An antibody against this bacterial amidohydrolase must fit a chemically mixed surface, where aromatic rings lie among acidic and basic groups across helix, strand and loop. Burying a ring is usually favorable, whereas burying a charge strips away water that a polar partner must replace. The structures and binding effects here are model predictions, and experiments might show otherwise.

Target sequence: MLGYDAHVHEVRSGVSGDDLRRVGEIAYEERMSYLGTLLSRRVAYVPYRTWVDKLLSASEDRRVELLHDGGYPYLFHARGEEIKSNFSTAGVSAIAALSNDTWYLVEAWDQS

Starting antibody Fv: VH: QVQLQESGPGLVKPSQTLSLTCSFSGFSLSTSSSPVGWIRQPSGKGLEWLAYILSNGQKIYNPSLKSRLTISKDTSKNQVSLKITSVTAADTAVYFCARLKPMSFFYWGQGTLVTVSS VL: DIQMTQSTSSLSASVGDRVTITCRASQRVSSYVAWYQQKPGKAVKLLIYYADILQSGVPSRFSGSGSGTDYTLTISSLQQEDFATYFCQQGYSHPLTFGQGTKLEIK

The predicted pose of the binder on its target:
Amino acid sequence: MLGYDAHVHEVRSGVSGDDLRRVGEIAYEERMSYLGTLLSRRVAYVPYRTWVDKLLSASEDRRVELLHDGGYPYLFHARGEEIKSNFSTAGVSAIAALSNDTWYLVEAWDQS
Amino acid sequence: QVQLQESGPGLVKPSQTLSLTCSFSGFSLSTSSSPVGWIRQPSGKGLEWLAYILSNGQKIYNPSLKSRLTISKDTSKNQVSLKITSVTAADTAVYFCARLKPMSFFYWGQGTLVTVSS
Amino acid sequence: DIQMTQSTSSLSASVGDRVTITCRASQRVSSYVAWYQQKPGKAVKLLIYYADILQSGVPSRFSGSGSGTDYTLTISSLQQEDFATYFCQQGYSHPLTFGQGTKLEIK
């Protein structure tokens, strides 16, 4: 069983939810550069051996926004509370330090 | 253990089609989500990305070479192939296949030399 | 296309030295930079991805840093097995492009 390599980013001020949702319309080869225009800094890195199943479940419940499916990468827009819940066993202090009510972008790559 | 191994013709005449195959062991194309790509290196020179193919079959090519390249995947043989048409001496290089993760090539084959010569 | 420039093509150093290899992108690449090691007759090896994340199995003497257009690979205490050619690569925009390489040689 493999896992995900995850990056958590702050979103630049002034970026709308529609700007983020537009990522699904961006051709694969342009997606990373498009995201680069929307994000300010990476605030956490969760190394390989983690999963995104709680974030996926939360997206089905509409608590988390799934911006891109498929693991290359998964893209989520989620509050820090949901991110902490998903990565609670990873032992990463930067995850524990996320603000519960702030929305972050989660970029998770399948490492299979 | 070797995950990827390139095979190719060694010598190809100008104007012919160069065909390369990347074979995998310990790793299945049918179940893996990581893309597979091709990179080449002319003797004493830098690396040039050619193409990669996603797990869902989508193909991404270097635009400068797109008209001459075809990448394909055969999951039953656990192989990825690359063809380059209308070769010239400029296509002489060592050709590598590699597995891609977040836009970086994390595992490379040993490479196979292809010489284009009359 | 984004050009990746390694201004130094060849660099001489001794075992134990701290070595820094630089790479400049022709435009912002937002830390989507990888570093590779190549030795003659060997497969190319990924060292660093996302500018500063060490690939599994790579010795901790290797590190990466940088932002925007300027990126570096550092070897904190050079070992005999580190004499090789080093390439940077950007993954921000297609086509994926590599630097020309920096050959690290025994002084």

Numbering is sequential along each chain. Binder residues are marked VH or VL, and unmarked residues belong to the target.

## Trial 1: VH S33E

VH Ser33, in CDR-H1, lies against Tyr72 and hydrogen-bonds to Asp110 and Ser112. The predicted affinity conferred by S33E roughly equals that of the starting design, which is retained. Glutamate keeps the Tyr72 contact but loses the hydrogen bonds and brings its negative charge near Asp110, suggesting that those bonds contribute little.

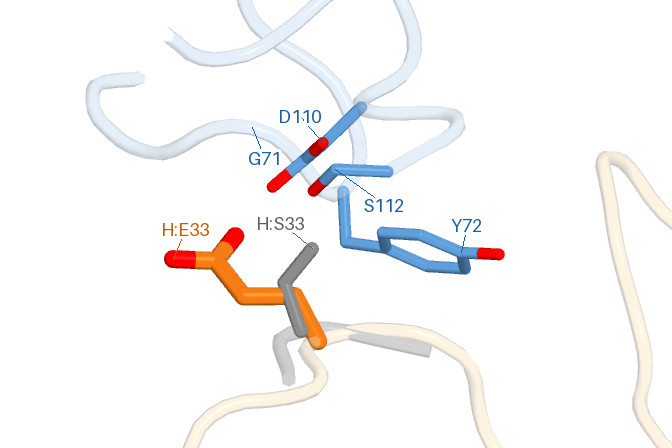
VH S33E near Tyr72, Asp110 and Ser112, with the old side chain gray, the new one orange and target residues blue. The close-ups each come from a single predicted structure, whose polar contacts are dashed; the discussion ignores those that don't recur across predictions.

## Trial 2: VL D52R + VL H94N

VL Asp52 in CDR-L2 forms a salt bridge with Arg42, while VL His94 in CDR-L3 rests against Glu29 and hydrogen-bonds to its backbone. The D52R + H94N pair is predicted to hurt binding severely and is dropped. The complex cannot be modelled reliably, so the new contacts are unknown. Repulsion from Arg42 is plausible, but either change could be responsible.

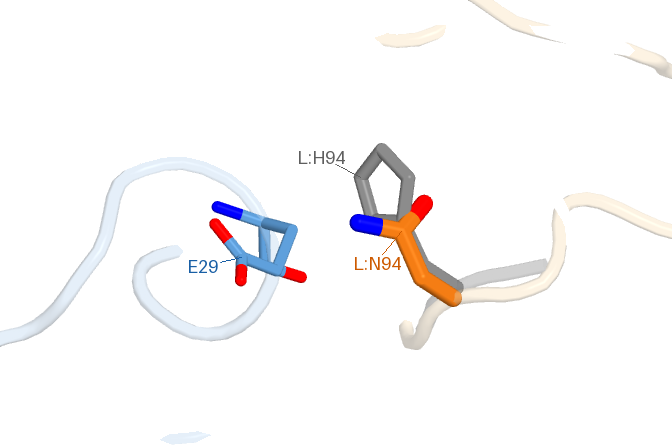
VL H94N beside Glu29.

## Trial 3: VH L54A + VL Y50K

VH Leu54 in CDR-H2 touches Tyr28, and VL Tyr50 in CDR-L2 lies against His7 and hydrogen-bonds to Glu107. With the best design so far as the baseline, L54A + Y50K lowers computed affinity and is set aside. Alanine still reaches Tyr28. Lysine keeps the His7 contact and pairs with Glu107, but sits near the positive Arg42. Repulsion or reduced nonpolar burial may outweigh the new salt bridge.

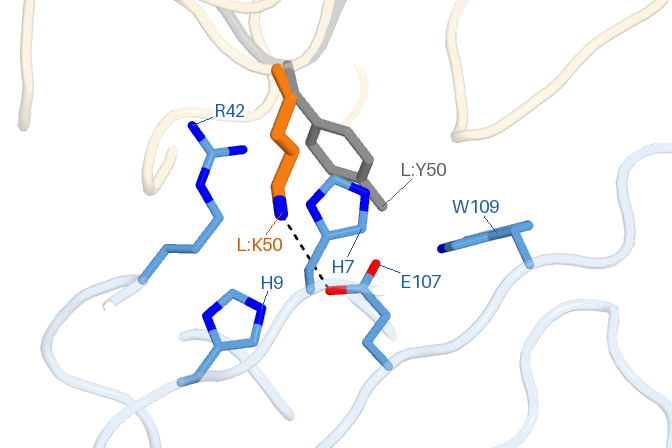
VL Y50K among His7, Arg42 and Glu107.

## Trial 4: VL H94R

This change replaces only VL His94, the hydrogen-bond partner of the Glu29 backbone. Bearing H94R, the binder is expected to bind far less strongly, so histidine stays. No dependable arrangement of the complex emerges. Although arginine could complement glutamate's charge, this result and trial 2 are consistent with a need for histidine's shape and bonding geometry.

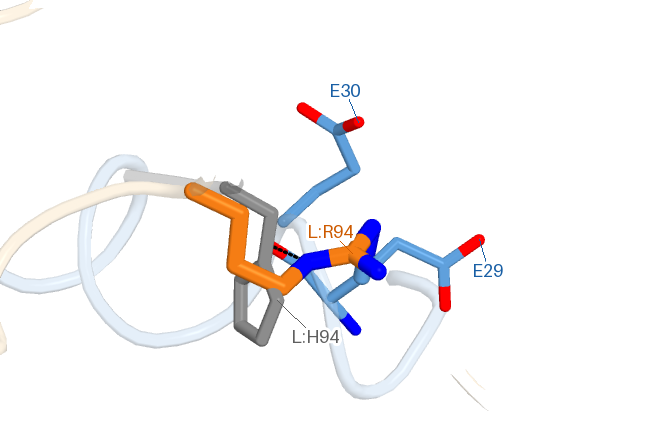
VL H94R near Glu29 and Glu30.

## Trial 5: VL I53D

VL Ile53, in CDR-L2, sits against the ring of Tyr45. Carrying I53D, the binder forms a weaker modelled interaction than the best design so far, and the change is discarded. Aspartate still touches Tyr45 and adds a salt bridge with Arg42, which probably fails to repay the loss of nonpolar surface and the cost of desolvating a carboxylate.

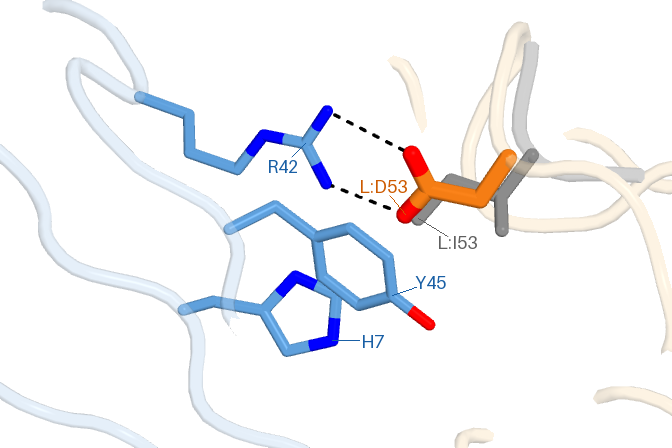
VL I53D with His7, Arg42 and Tyr45.

## Trial 6: VH S34G

VH Ser34, in CDR-H1, only grazes Tyr72 and Ser112. With S34G, predicted affinity is about maintained, and serine is kept. Glycine makes the same marginal contacts, so the side chain appears to add little.

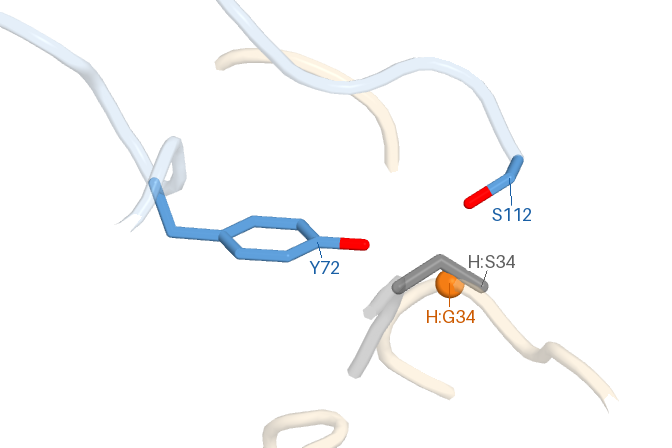
VH S34G near Tyr72 and Ser112.

## Trial 7: VH Q58D

VH Gln58, in CDR-H2, brushes Tyr28 and Glu29. The computed affinity conferred by Q58D is close to that of the best design so far, which stands. Aspartate makes no lasting target contact, while VH Ser33 loses Asp110 and VH Ile60 loses Tyr28. These contacts seem dispensable here.

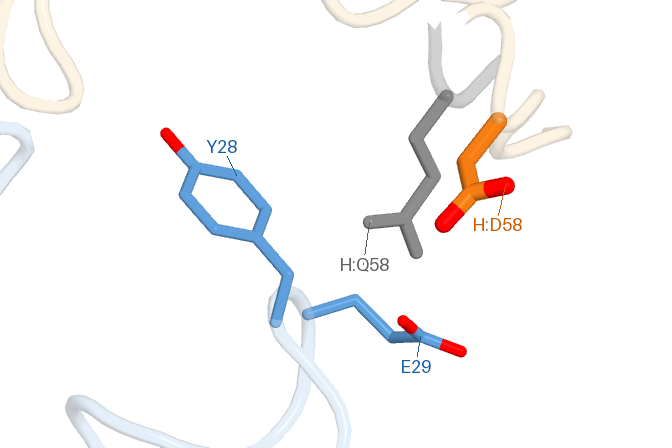
VH Q58D near Tyr28 and Glu29.

## Trial 8: VH S34A

Alanine removes just the hydroxyl of VH Ser34, on the fringe of Tyr72 and Ser112. The S34A change is essentially neutral for predicted binding and is not adopted. Contact remains slight, as with glycine, suggesting that these small residues are interchangeable.

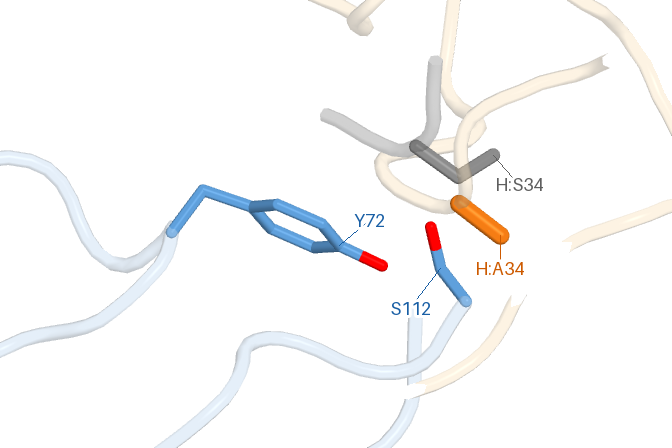
VH S34A beside Tyr72 and Ser112.

## Trial 9: VH R99Y

VH Arg99, in CDR-H3, hydrogen-bonds to the backbone of Ser112. Relative to the best design so far, R99Y keeps modelled affinity near baseline, and arginine remains. Tyrosine merely skims Ser112. The lost bond may be worth little because water can substitute for it.

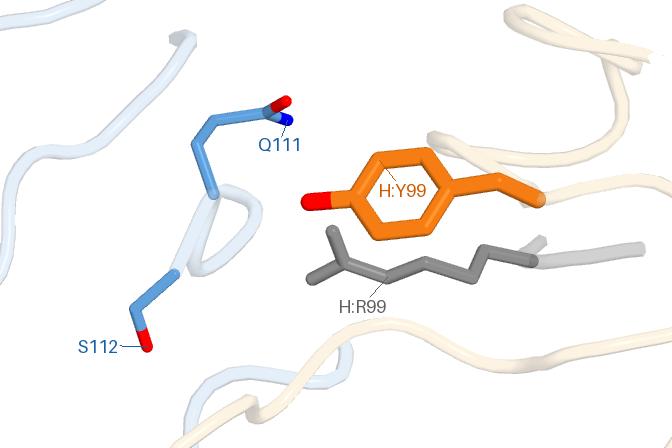
VH R99Y near Gln111 and Ser112.

## Trial 10: VL I53W

A large aromatic now replaces VL Ile53 against Tyr45. Bearing I53W, the binder is predicted to bind less strongly, so isoleucine stays. Tryptophan reaches both Tyr45 and Pro47, but VH Ser33 loses contact with Tyr72. The bulk may shift the binder's seating. Together with I53D, this suggests a preference for a nonpolar side chain of moderate size.

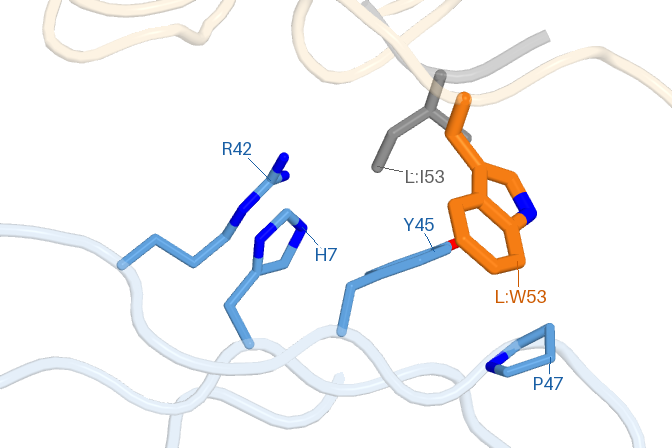
VL I53W with Arg42, Tyr45 and Pro47.

## Trial 11: VH P102I

VH Pro102, in CDR-H3, rests on Trp109. Carrying P102I, the binder forms a stronger computed interaction than the best design so far, and the change is carried forward. Isoleucine touches His7 as well as Trp109. VH Lys101 gains hydrogen bonds to the backbones of Gln111 and Ser112, and VL Tyr50 bonds to His9, although VL Tyr49 loses its bond to Tyr45. Replacing proline probably adds nonpolar burial and lets the loop settle.

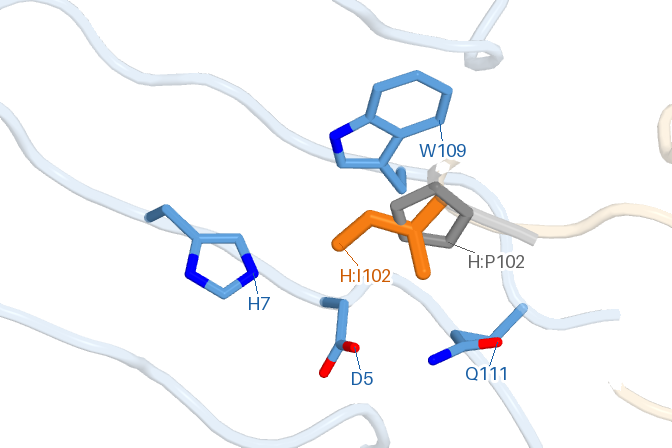
VH P102I among Asp5, His7, Trp109 and Gln111.

## Trial 12: VH P35I + VL S31D

In the best design so far, neither VH Pro35 in CDR-H1 nor VL Ser31 in CDR-L1 touches the target consistently. With P35I + S31D, predicted affinity improves, and both changes are kept. Aspartate forms a salt bridge with Arg42, isoleucine lightly contacts Tyr28, and VH Lys101 gains a hydrogen bond to Gln111. Unlike I53D, this pairing with Arg42 sacrifices no nonpolar side chain, which may help, but neither change can be credited alone.

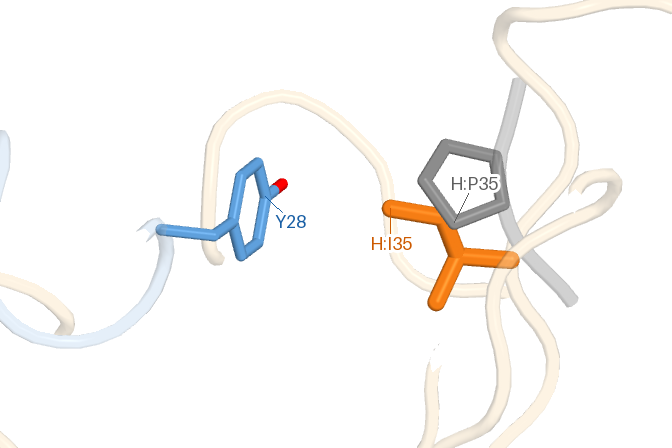
VH P35I beside Tyr28.

## Trial 13: VH Q58E

VH Gln58 still lies at the edge of Tyr28 and Glu29. The expected affinity conferred by Q58E approximately equals that of the best design so far, so glutamine is retained. Glutamate places a like charge near Glu29, perhaps tolerated because solvent screens it.

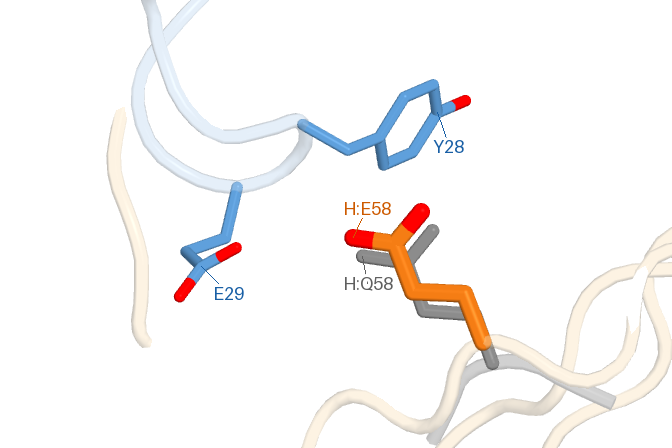
VH Q58E near Tyr28 and Glu29.

## Trial 14: VH S55W

VH Ser55, in CDR-H2, has no persistent contact with the target. The S55W change helps predicted binding and joins the best design so far. Tryptophan lies against Tyr72, while VH Ile35 settles onto Tyr28 and VH Gln58 hydrogen-bonds to Glu29. The indole probably spans a gap that serine cannot, burying aromatic surface.

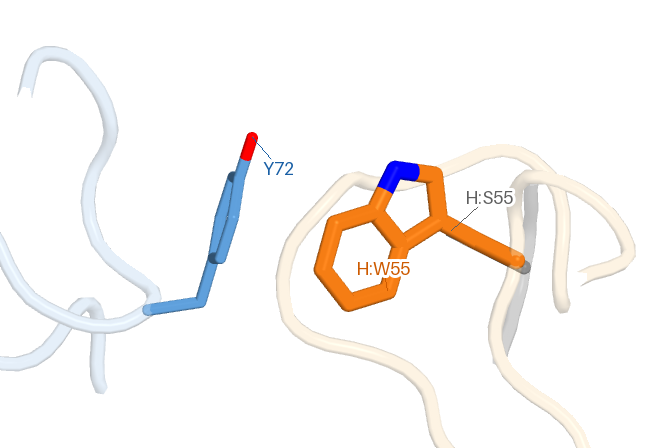
VH S55W beside Tyr72.

## Trial 15: VH S33I

At this stage VH Ser33 simply rests against Asp110. With the best design so far as the baseline, S33I leaves computed affinity about level and is not taken up. Isoleucine touches Tyr72 as well as Asp110, but the added contact brings no evident benefit, again suggesting a permissive position.

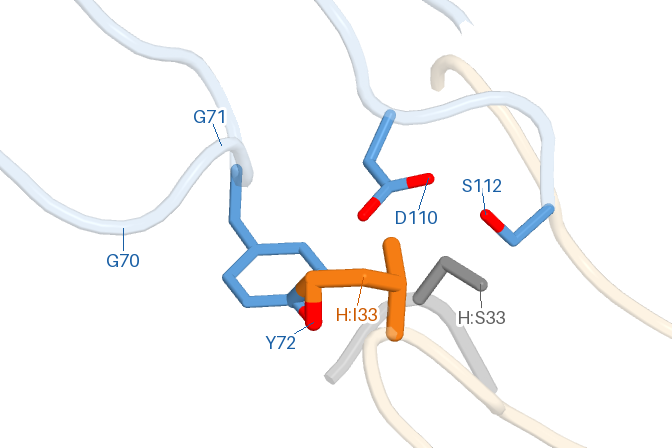
VH S33I near Tyr72, Asp110 and Ser112.

## Trial 16: VH W55K

Lysine replaces VH Trp55, which lies against Tyr72. Bearing W55K, the binder is modelled to bind less strongly, and tryptophan stays. Lysine scarcely meets Tyr72, and the contacts of VH Ile35 with Tyr28 and VH Gln58 with Glu29 disappear. A long, flexible, charged chain apparently cannot stand in for a broad ring.

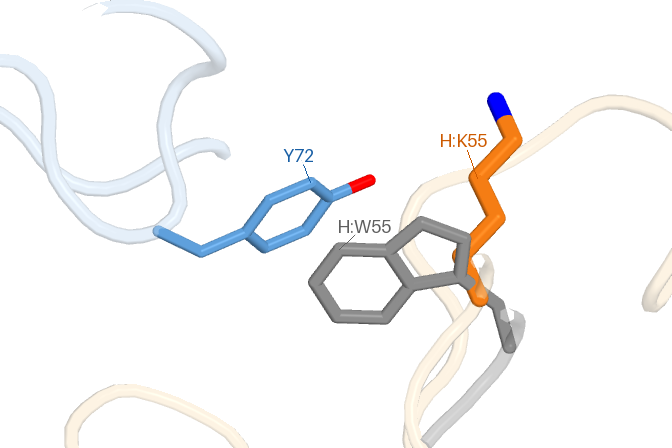
VH W55K beside Tyr72.

## Trial 17: VH S33N + VL Y92Q

VH Ser33 touches Asp110. VL Tyr92, in CDR-L3, covers the target's helical Met32, Ser33 and Gly36 and hydrogen-bonds to that serine's backbone. Carrying S33N + Y92Q, the binder forms a predicted interaction that roughly matches that of the best design so far, and neither change is kept. Asparagine hydrogen-bonds to Asp110 and the Ser112 backbone. Glutamine gives up the packing, but keeps the main-chain bond to the target's Ser33 and bonds to the Met32 backbone. VH contacts around Tyr28, Glu29 and Ser112 also rearrange. Gains and losses may cancel, or both changes may be neutral.

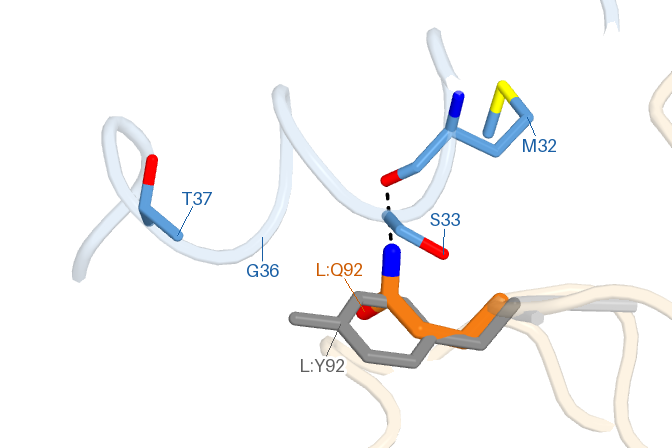
VL Y92Q along the target's Met32, Ser33, Gly36 and Thr37.

## The resulting design

The best design overall comes from trial 14 and carries VH P35I + VH S55W + VH P102I + VL S31D. It is predicted to bind far more strongly than the starting Fv.

Final sequence: VH: QVQLQESGPGLVKPSQTLSLTCSFSGFSLSTSSSIVGWIRQPSGKGLEWLAYILWNGQKIYNPSLKSRLTISKDTSKNQVSLKITSVTAADTAVYFCARLKIMSFFYWGQGTLVTVSS VL: DIQMTQSTSSLSASVGDRVTITCRASQRVSDYVAWYQQKPGKAVKLLIYYADILQSGVPSRFSGSGSGTDYTLTISSLQQEDFATYFCQQGYSHPLTFGQGTKLEIK

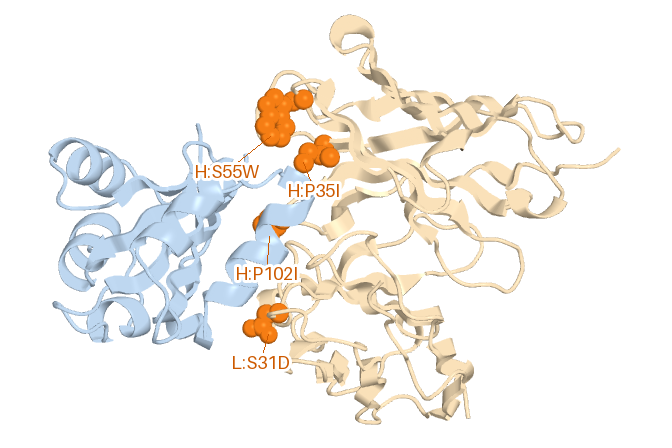
The final complex, with the target pale blue, the binder pale orange and side chains that differ from the start as orange spheres.

## What the target asks of a binder

The predictions favor nonpolar side chains sized to the target's rings: tryptophan at VH 55 against Tyr72, isoleucine at VH 102 against Trp109, and a medium aliphatic residue at VL 53 against Tyr45. Tyr28 is covered by VH Ile35, VH Tyr52, VH Leu54 and VH Met103, whose separate contributions are untested.

Among polar contacts, they favor keeping VL His94 at the Glu29 backbone. The preferred design also offers Arg42 the carboxylates of VL Asp31 and VL Asp52, with VL Tyr50 meeting His7 and Glu107, although support for these positions comes from paired changes. VH 33, 34, 58 and 99 tolerate the substitutions tried without clear gain.

The predictions argue against arginine at VL 94, aspartate or great bulk at VL 53, lysine at VH 55 and, less certainly, positive charge near Arg42. A new salt bridge or extra contact must always be weighed against what the old side chain provides.